Engineer: The target is an archaeal protein with a putative pyridoxamine 5'-phosphate oxidase domain: MSESLTQLQKGKYINLKTYRKSGTEAERLVWFVEENLKFFVSTGPDTFKAKHMRNNPKVQIASSKGRSNPNSAYIDAEARFLSKDELEPIIMLFRKKYRMFKLWSSLRNRKKEESEKQIYIEITPK

The starting minibinder has 70 residues: QYSWEDFKDEFYAIKDDLKEPGEKISDELKKEFYKVRDEELKEFLAKNPDKKDEIEAEFDKDEIELLYLN

Predicted complex (target, then binder):
């Protein structure tokens, strides 16, 4: 297993590079969970990162310990949007890993229209 | 141990997820974001009263308003 994949498995966050239609990169620090060398991120349905990945599923990821720490090397990966029947086990991993995720998801889903609910994206290294 | 750095990292991850430049978000989502922040700050400050000045330095009223105006 590569050093980059090992660092991603052990990491607290990832930096996610997505690409605009113009080809210009965008980069965001995101929460993630890992299962079987697949990395899952969550975002709102109308964020730029969601729009970018719908248009172009090719992304790059690097491990991050937080905003003030250097990233690991970026690796190539591909994004896939999860369907509703795939969500529950992934949501449970997020609730276990991040304190604010549990509160945020509880408040956000209580009275929400479907269009404002979090979406989940599987990122598979190439 | 849940640190002030952990709080900030999680807070800014949620903030970055809320909206992109030029997008509008619902008033309900804005209220929920603000509520999550304030609930977590209250609990964090109760356990870490020595961090009051750092919290007040980090969260400016104008910064919060910019989140909702953009």
């Amino acid at each position: 297993m590569s050093e980059s994949l090992t660092q991603l498995q052990k990491g607290k966050y990832i930096n996610l590079k997505t690409y605009r239609k113009s080809g210009t990169e965008a980069e965001r620090l995101v929460w993630f969970v890992e299962e079987n060398l697949k990395f899952f991120v969550s975002t709102g349905p109308d964020t730029f990162k969601a729009k970018h990945m719908r248009n172009n599923p090719k992304v790059q990821i690097a491990s991050s310990k937080g905003r003030s720490n250097p990233n690991s090397a970026y690796i190539d990966a591909e994004a896939r949007f999860l369907s509703k029947d795939e969500l529950e086990p992934i949501i449970m991993l997020f609730r276990k890993k991040y304190r604010m995720f549990k509160l945020w998801s509880s408040l956000r889903n209580r009275k929400k229209e479907e269009s404002e609910k979090q979406i989940y994206i599987e990122i598979t290294p190439k | 141990q849940y640190s002030w750095e952990d709080f900030k990292d999680e807070f800014y991850a949620i903030k970055d997820d809320l909206k992109e430049p030029g997008e509008k978000i619902s008033d309900e989502l804005k209220k929920e974001f603000y509520k999550v922040r304030d609930e977590e700050l209250k609990e964090f400050l109760a356990k870490n009263p020595d961090k009051k000045d750092e919290i007040e330095a980090e969260f400016d009223k104008d910064e919060i308003e910019l989140l909702y105006l953009n």

What is the site like?

Analyst: Target W31, M100, L103, W104 and L107 offer a hydrophobic surface, with basic residues such as K49 and R99 also in the site. The binder meets it with helices 1 and 2 and their connecting loop. All structures and outcomes here are computed, not measured.

Engineer: What do Y2H, E10M, D17N and F33Y do?

Analyst: They are predicted to weaken binding, and the candidate has no reliable placement. Binder E10 originally hydrogen-bonds to the target's M100 backbone, while binder D17 engages target T43 and K49. Neutralizing both acids may cost these anchors, though neither change is isolated.

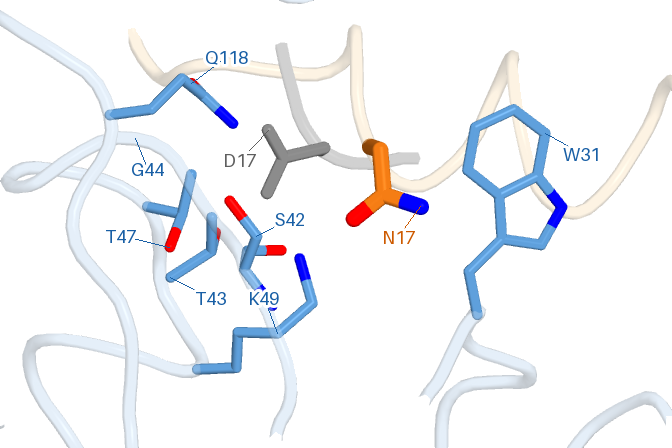
D17N near target T43 and K49, with the old side chain gray, the new one orange and target residues blue. The close-ups each come from a single predicted structure, whose polar contacts are dashed; the discussion ignores those that don't recur across predictions.

Engineer: And E23I with F33G?

Analyst: This pair is predicted to impair binding, leaving the pose uncertain. Loop residue E23 only grazes target T47, but binder F33 rests on target W104. Glycine removes that ring and may loosen helix 2.

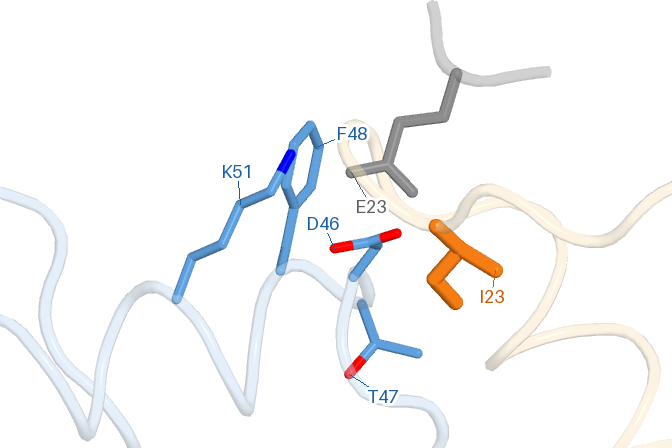
E23I, overlaid on the earlier pose, near target T47 and F48.

Engineer: What about I14T and D16Q in helix 1?

Analyst: They are predicted to weaken binding, with no dependable pose. Binder D16 has no lasting contact, whereas I14 lies against target W31, M100 and W104. Smaller, polar threonine probably suits that greasy patch poorly.

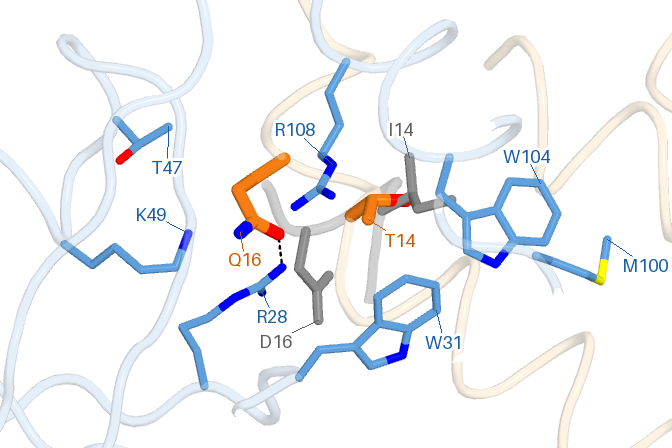
I14T and D16Q with target R28, W31, M100 and W104.

Engineer: How do E10Y and P21Q fare?

Analyst: Binding is predicted to weaken, and the new contacts are unclear. Tyrosine may not reproduce binder E10's hydrogen bond to the target backbone, while glutamine replaces a rigid loop proline lying against target F48.

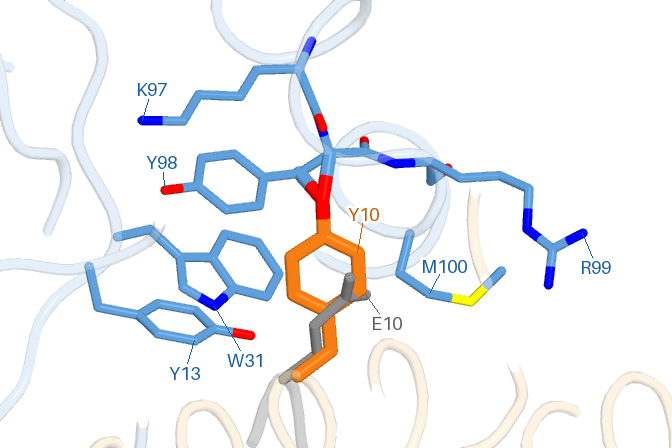
E10Y near target W31, Y98 and M100.

Engineer: What of E23Q and S26Y in the loop?

Analyst: They are predicted to impair binding, and the binder cannot be placed reliably. Neither original residue has much contact with the target, so the contacts don't explain this.

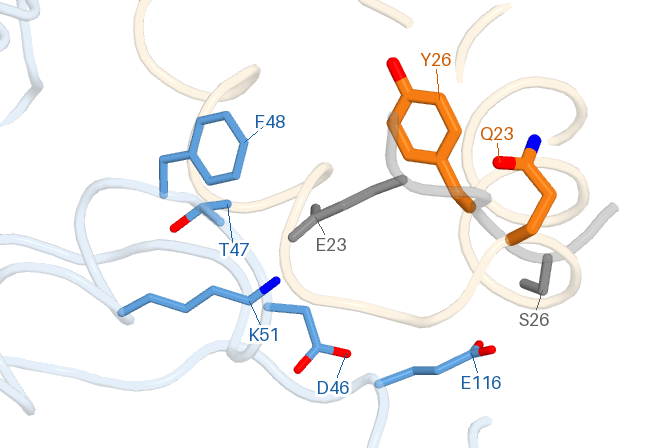
E23Q and S26Y, overlaid on the earlier pose, near target T47, F48 and K51.

Engineer: And E32D with E40G in helix 2?

Analyst: These are predicted to improve binding and are carried forward. Binder D32 keeps the contact with target L107, adds W104 and forms a salt bridge with K111. Binder G40 gives up a bridge to target R99. The shorter acid's fit may outweigh that loss, perhaps helped by new loop hydrogen bonds to the target's F48 and K49 backbone.

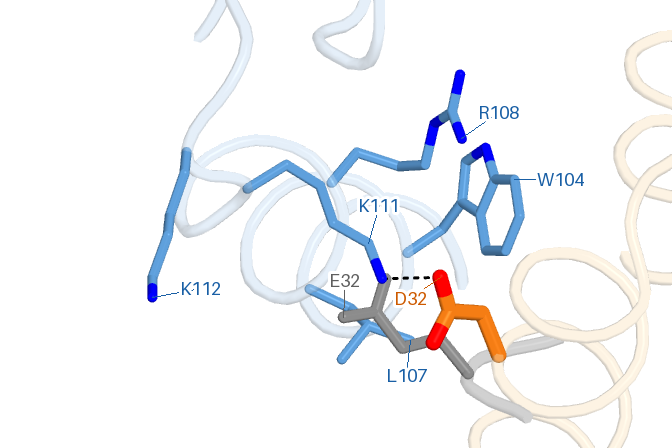
E32D near target W104, L107 and K111.

Engineer: On that design, what do F7T, E10Q, E20D and E28Q do?

Analyst: They are predicted to weaken binding greatly, with no trustworthy pose. Beforehand, binder F7 touches target M100, binder E10 bonds to the target's R99 and M100 backbone, and binder E20 and E28 form salt bridges. Losing a ring and two charges plausibly hurts at this hydrophobic, basic site.

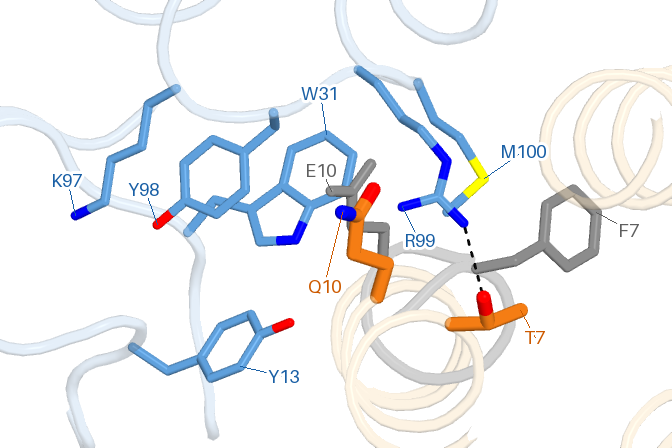
E10Q and F7T near target Y98, R99 and M100.

Engineer: How about Y2H, E10H, L18H and V36A?

Analyst: This candidate is predicted to impair binding severely, and its placement is unresolved. Besides replacing the E10 carboxylate, it alters binder L18 and V36, which both cover target W104. Polar histidine and small alanine probably cover it less well.

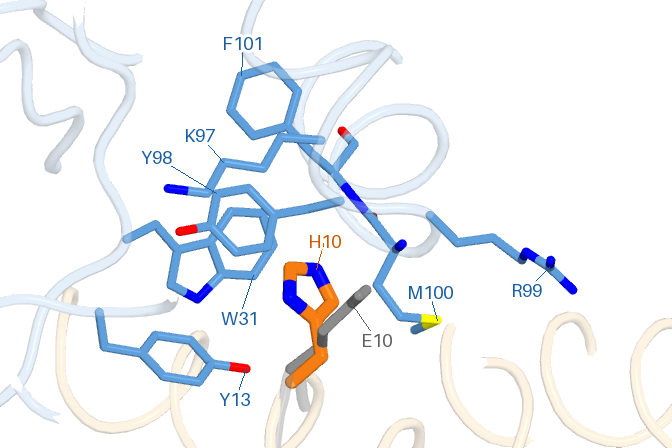
E10H, overlaid on the earlier pose, near target Y98, R99 and M100.

Engineer: And E10V with F11K?

Analyst: Binding is predicted to weaken sharply, with no settled pose. Both original residues contact target M100. Valine's side chain cannot accept hydrogen bonds, and lysine brings a charge to a nonpolar contact, so either could be responsible.

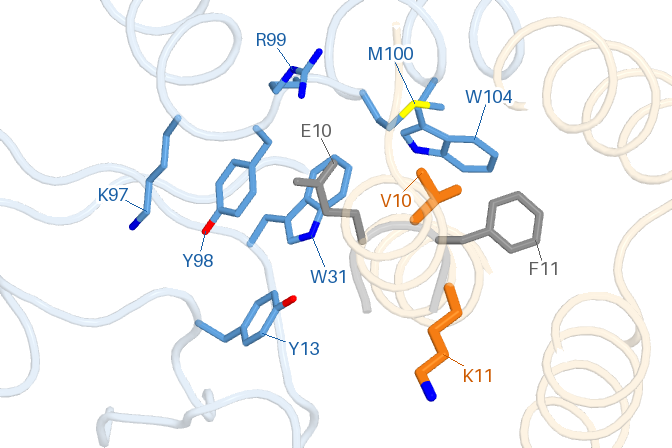
E10V and F11K near target R99, M100 and W104.

Engineer: What happens with A13I and K47E?

Analyst: They are predicted to strengthen binding greatly, giving the best design so far. In helix 1, binder A13 touches target Y13 and W31; isoleucine also reaches target L29 and V30. In helix 2, E47 turns a like-charge encounter with target R99 into a salt bridge. Fuller packing and matched charge may both contribute.

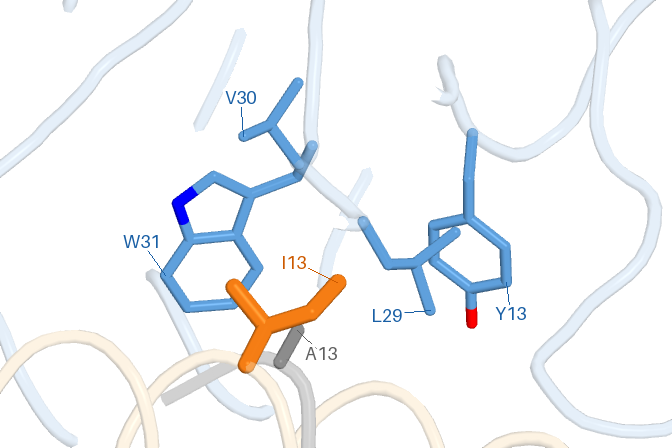
A13I against target Y13, L29, V30 and W31.

Engineer: What do F7I and L18A do from there?

Analyst: They are predicted to impair binding. Binder position 7 loses its steady contact with target M100, and A18 only brushes target W104, which leucine covers. Both smaller side chains seem to fall short of their partners.

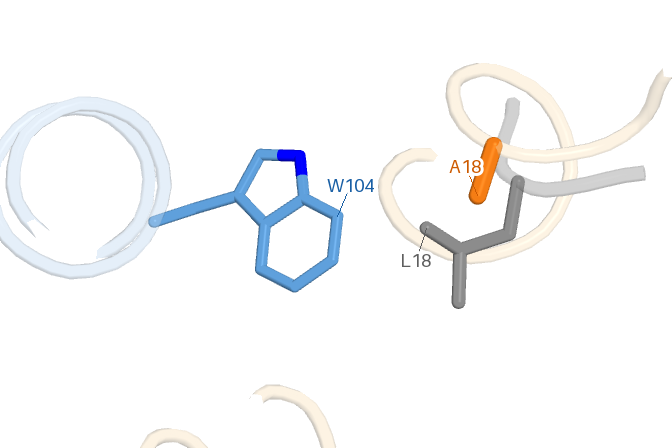
L18A beside target W104.

Engineer: And E20D, P21G, G22P and L29E?

Analyst: Together they are predicted to improve binding, and all are kept. In the loop, D20 trades a salt bridge with target R28 for one with K49 and hydrogen-bonds to the target's F48 and K49 backbone. Binder G21 makes little contact, but P22 now rests on target F48. In helix 2, E29 exchanges contact with target W104 for a bridge to R108. E20D also appears in an earlier losing candidate, so any benefit may depend on its companions.

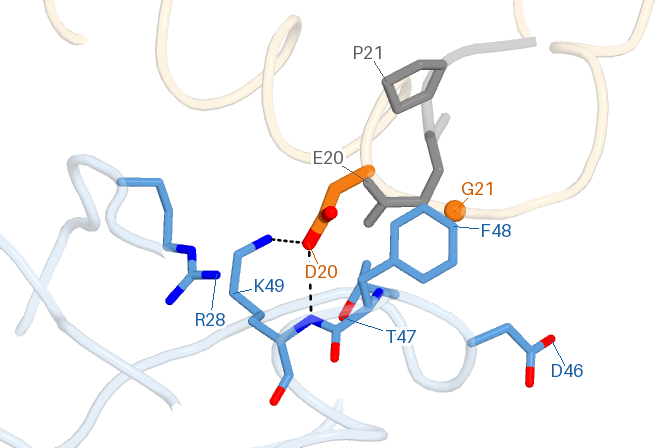
E20D and P21G near target R28, F48 and K49.

Engineer: What about D17S and L18K?

Analyst: Against the best design so far, they are predicted to weaken binding markedly. Serine loses binder D17's hydrogen bonds to target T43 and G44 and its bridge to K49. Lysine replaces a contact on target W104 with a positive charge near R108, which probably repels it.

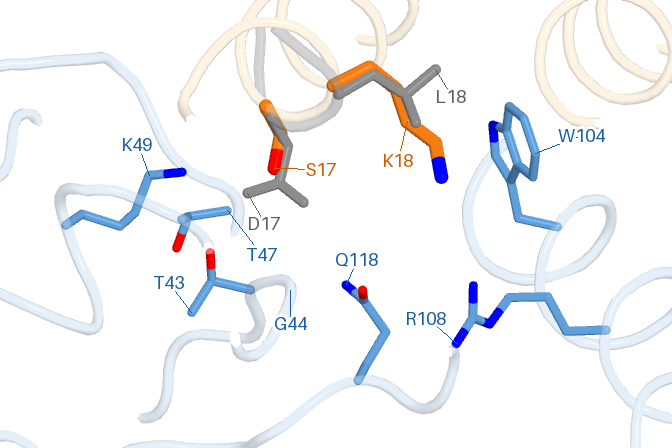
D17S and L18K near target T43, K49, W104 and R108.

Engineer: How do F33Y and L67A fare?

Analyst: The pair is predicted to impair binding. Either ring at binder position 33 only skims target W104, and position 67 in helix 4 has no steady target contact. Binder I14 loses target M100, hinting at an indirect shift, but the cause is unclear.

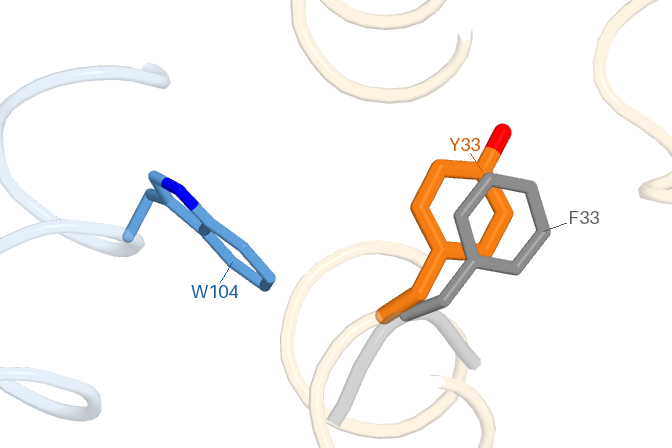
F33Y beside target W104.

Engineer: And F33Y with D16L instead?

Analyst: That too is predicted to weaken binding, although binder Y33 now lies against target W104. Binder position 16 swaps a glancing contact with target R28 for one with L29. Binder I14 and V36 both lose target M100, which may offset the gain.

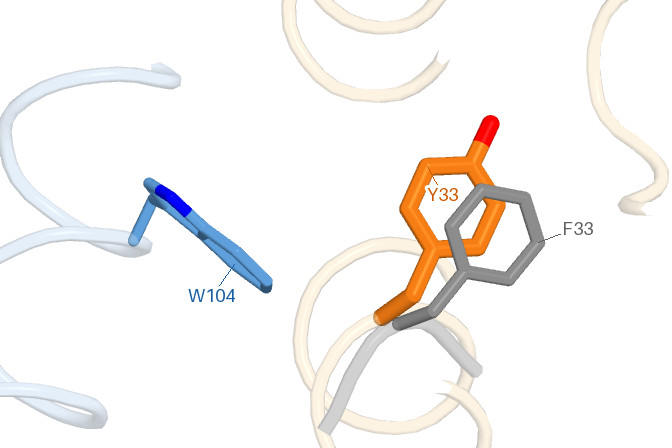
F33Y with target W104.

Engineer: What do D6E and I13D do?

Analyst: They are predicted to impair binding greatly. Binder E6 preserves the salt bridge to target K12. Binder D13 gains a hydrogen bond to target W31 but loses target L29 and V30. Placing a charge on this nonpolar patch is the likelier cost.

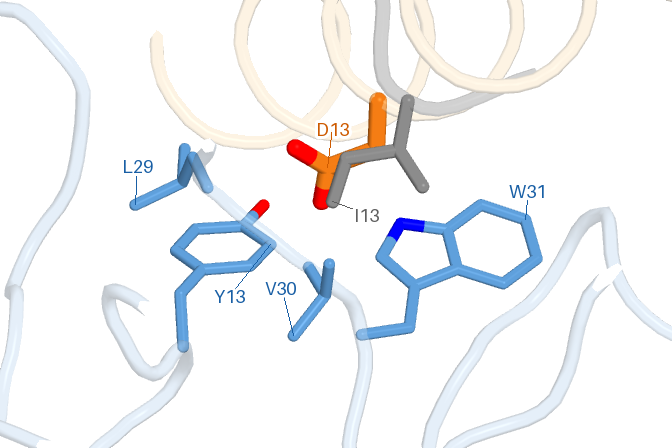
I13D against target Y13, L29, V30 and W31.

Engineer: What about Y2D, D9E, D17E and D32E?

Analyst: Binding is predicted to weaken substantially. Binder E9 adds contacts around target R67, and E17 keeps aspartate's partners. However, binder D2 loses target R99, and E32 retains only target L107, giving up W104, R108 and K111. Binder E10 also loses its bonds to the target backbone, so the longer acids may shift the fit.

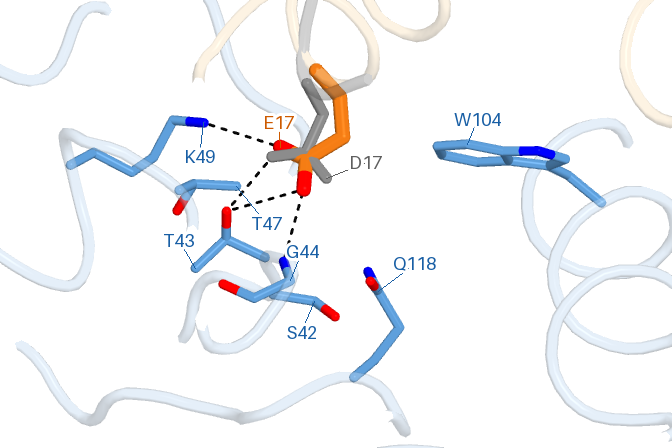
D17E near target T43, G44 and K49.

Engineer: And K8N, I14M, G40L and E47D?

Analyst: These are predicted to impair binding heavily. The backbone of binder N8 bonds to target R67, and binder L40 reaches target M100, but binder M14 and F7 lose M100. Binder D47 drops the bridge to target R99, probably because it is too short. No single change can be blamed.

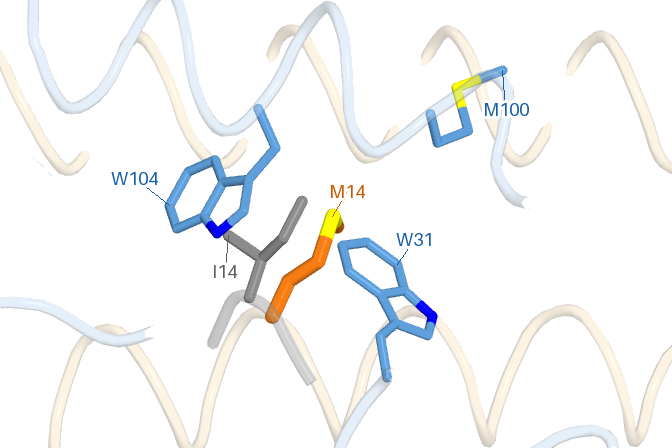
I14M near target W31, M100 and W104.

Engineer: Which design is best overall?

Analyst: The one carrying A13I, E20D, P21G, G22P, L29E, E32D, E40G and K47E, which is predicted to bind far better than the start: QYSWEDFKDEFYIIKDDLKDGPEKISDEEKKDFYKVRDEGLKEFLAENPDKKDEIEAEFDKDEIELLYLN

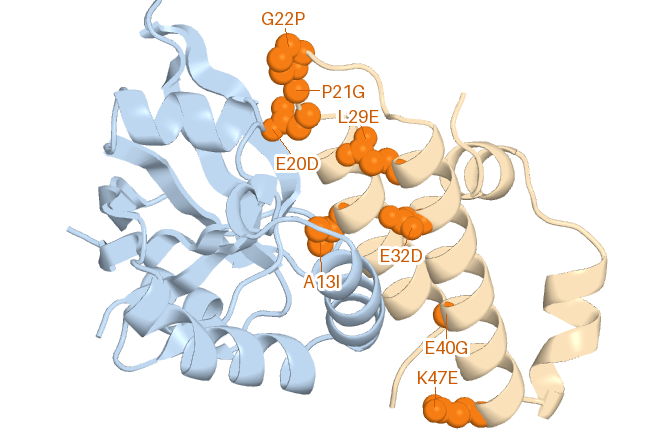
The final complex, with the target pale blue, the binder pale orange and side chains that differ from the start as orange spheres.

Engineer: What does this target want from a binder?

Analyst: The predictions favor a hydrophobic center with well-placed acids around it, though grouped changes leave individual roles inferred. Binder I13 covers the target strand around V30 and W31, while binder F7, F11, I14, L18 and V36 cover target M100 and W104. Binder P22 meets target F48.

Acid length appears to matter. The predictions favor glutamate at binder 10 for the target's R99 and M100 backbone, and at binder 29 and 47 for target R108 and R99. They favor aspartate at binder 17 and 20 for the region around target K49, and at binder 32 for target K111. They argue against replacing binder E10 or D17, shrinking or charging the hydrophobic center, and putting lysine beside the target's arginines.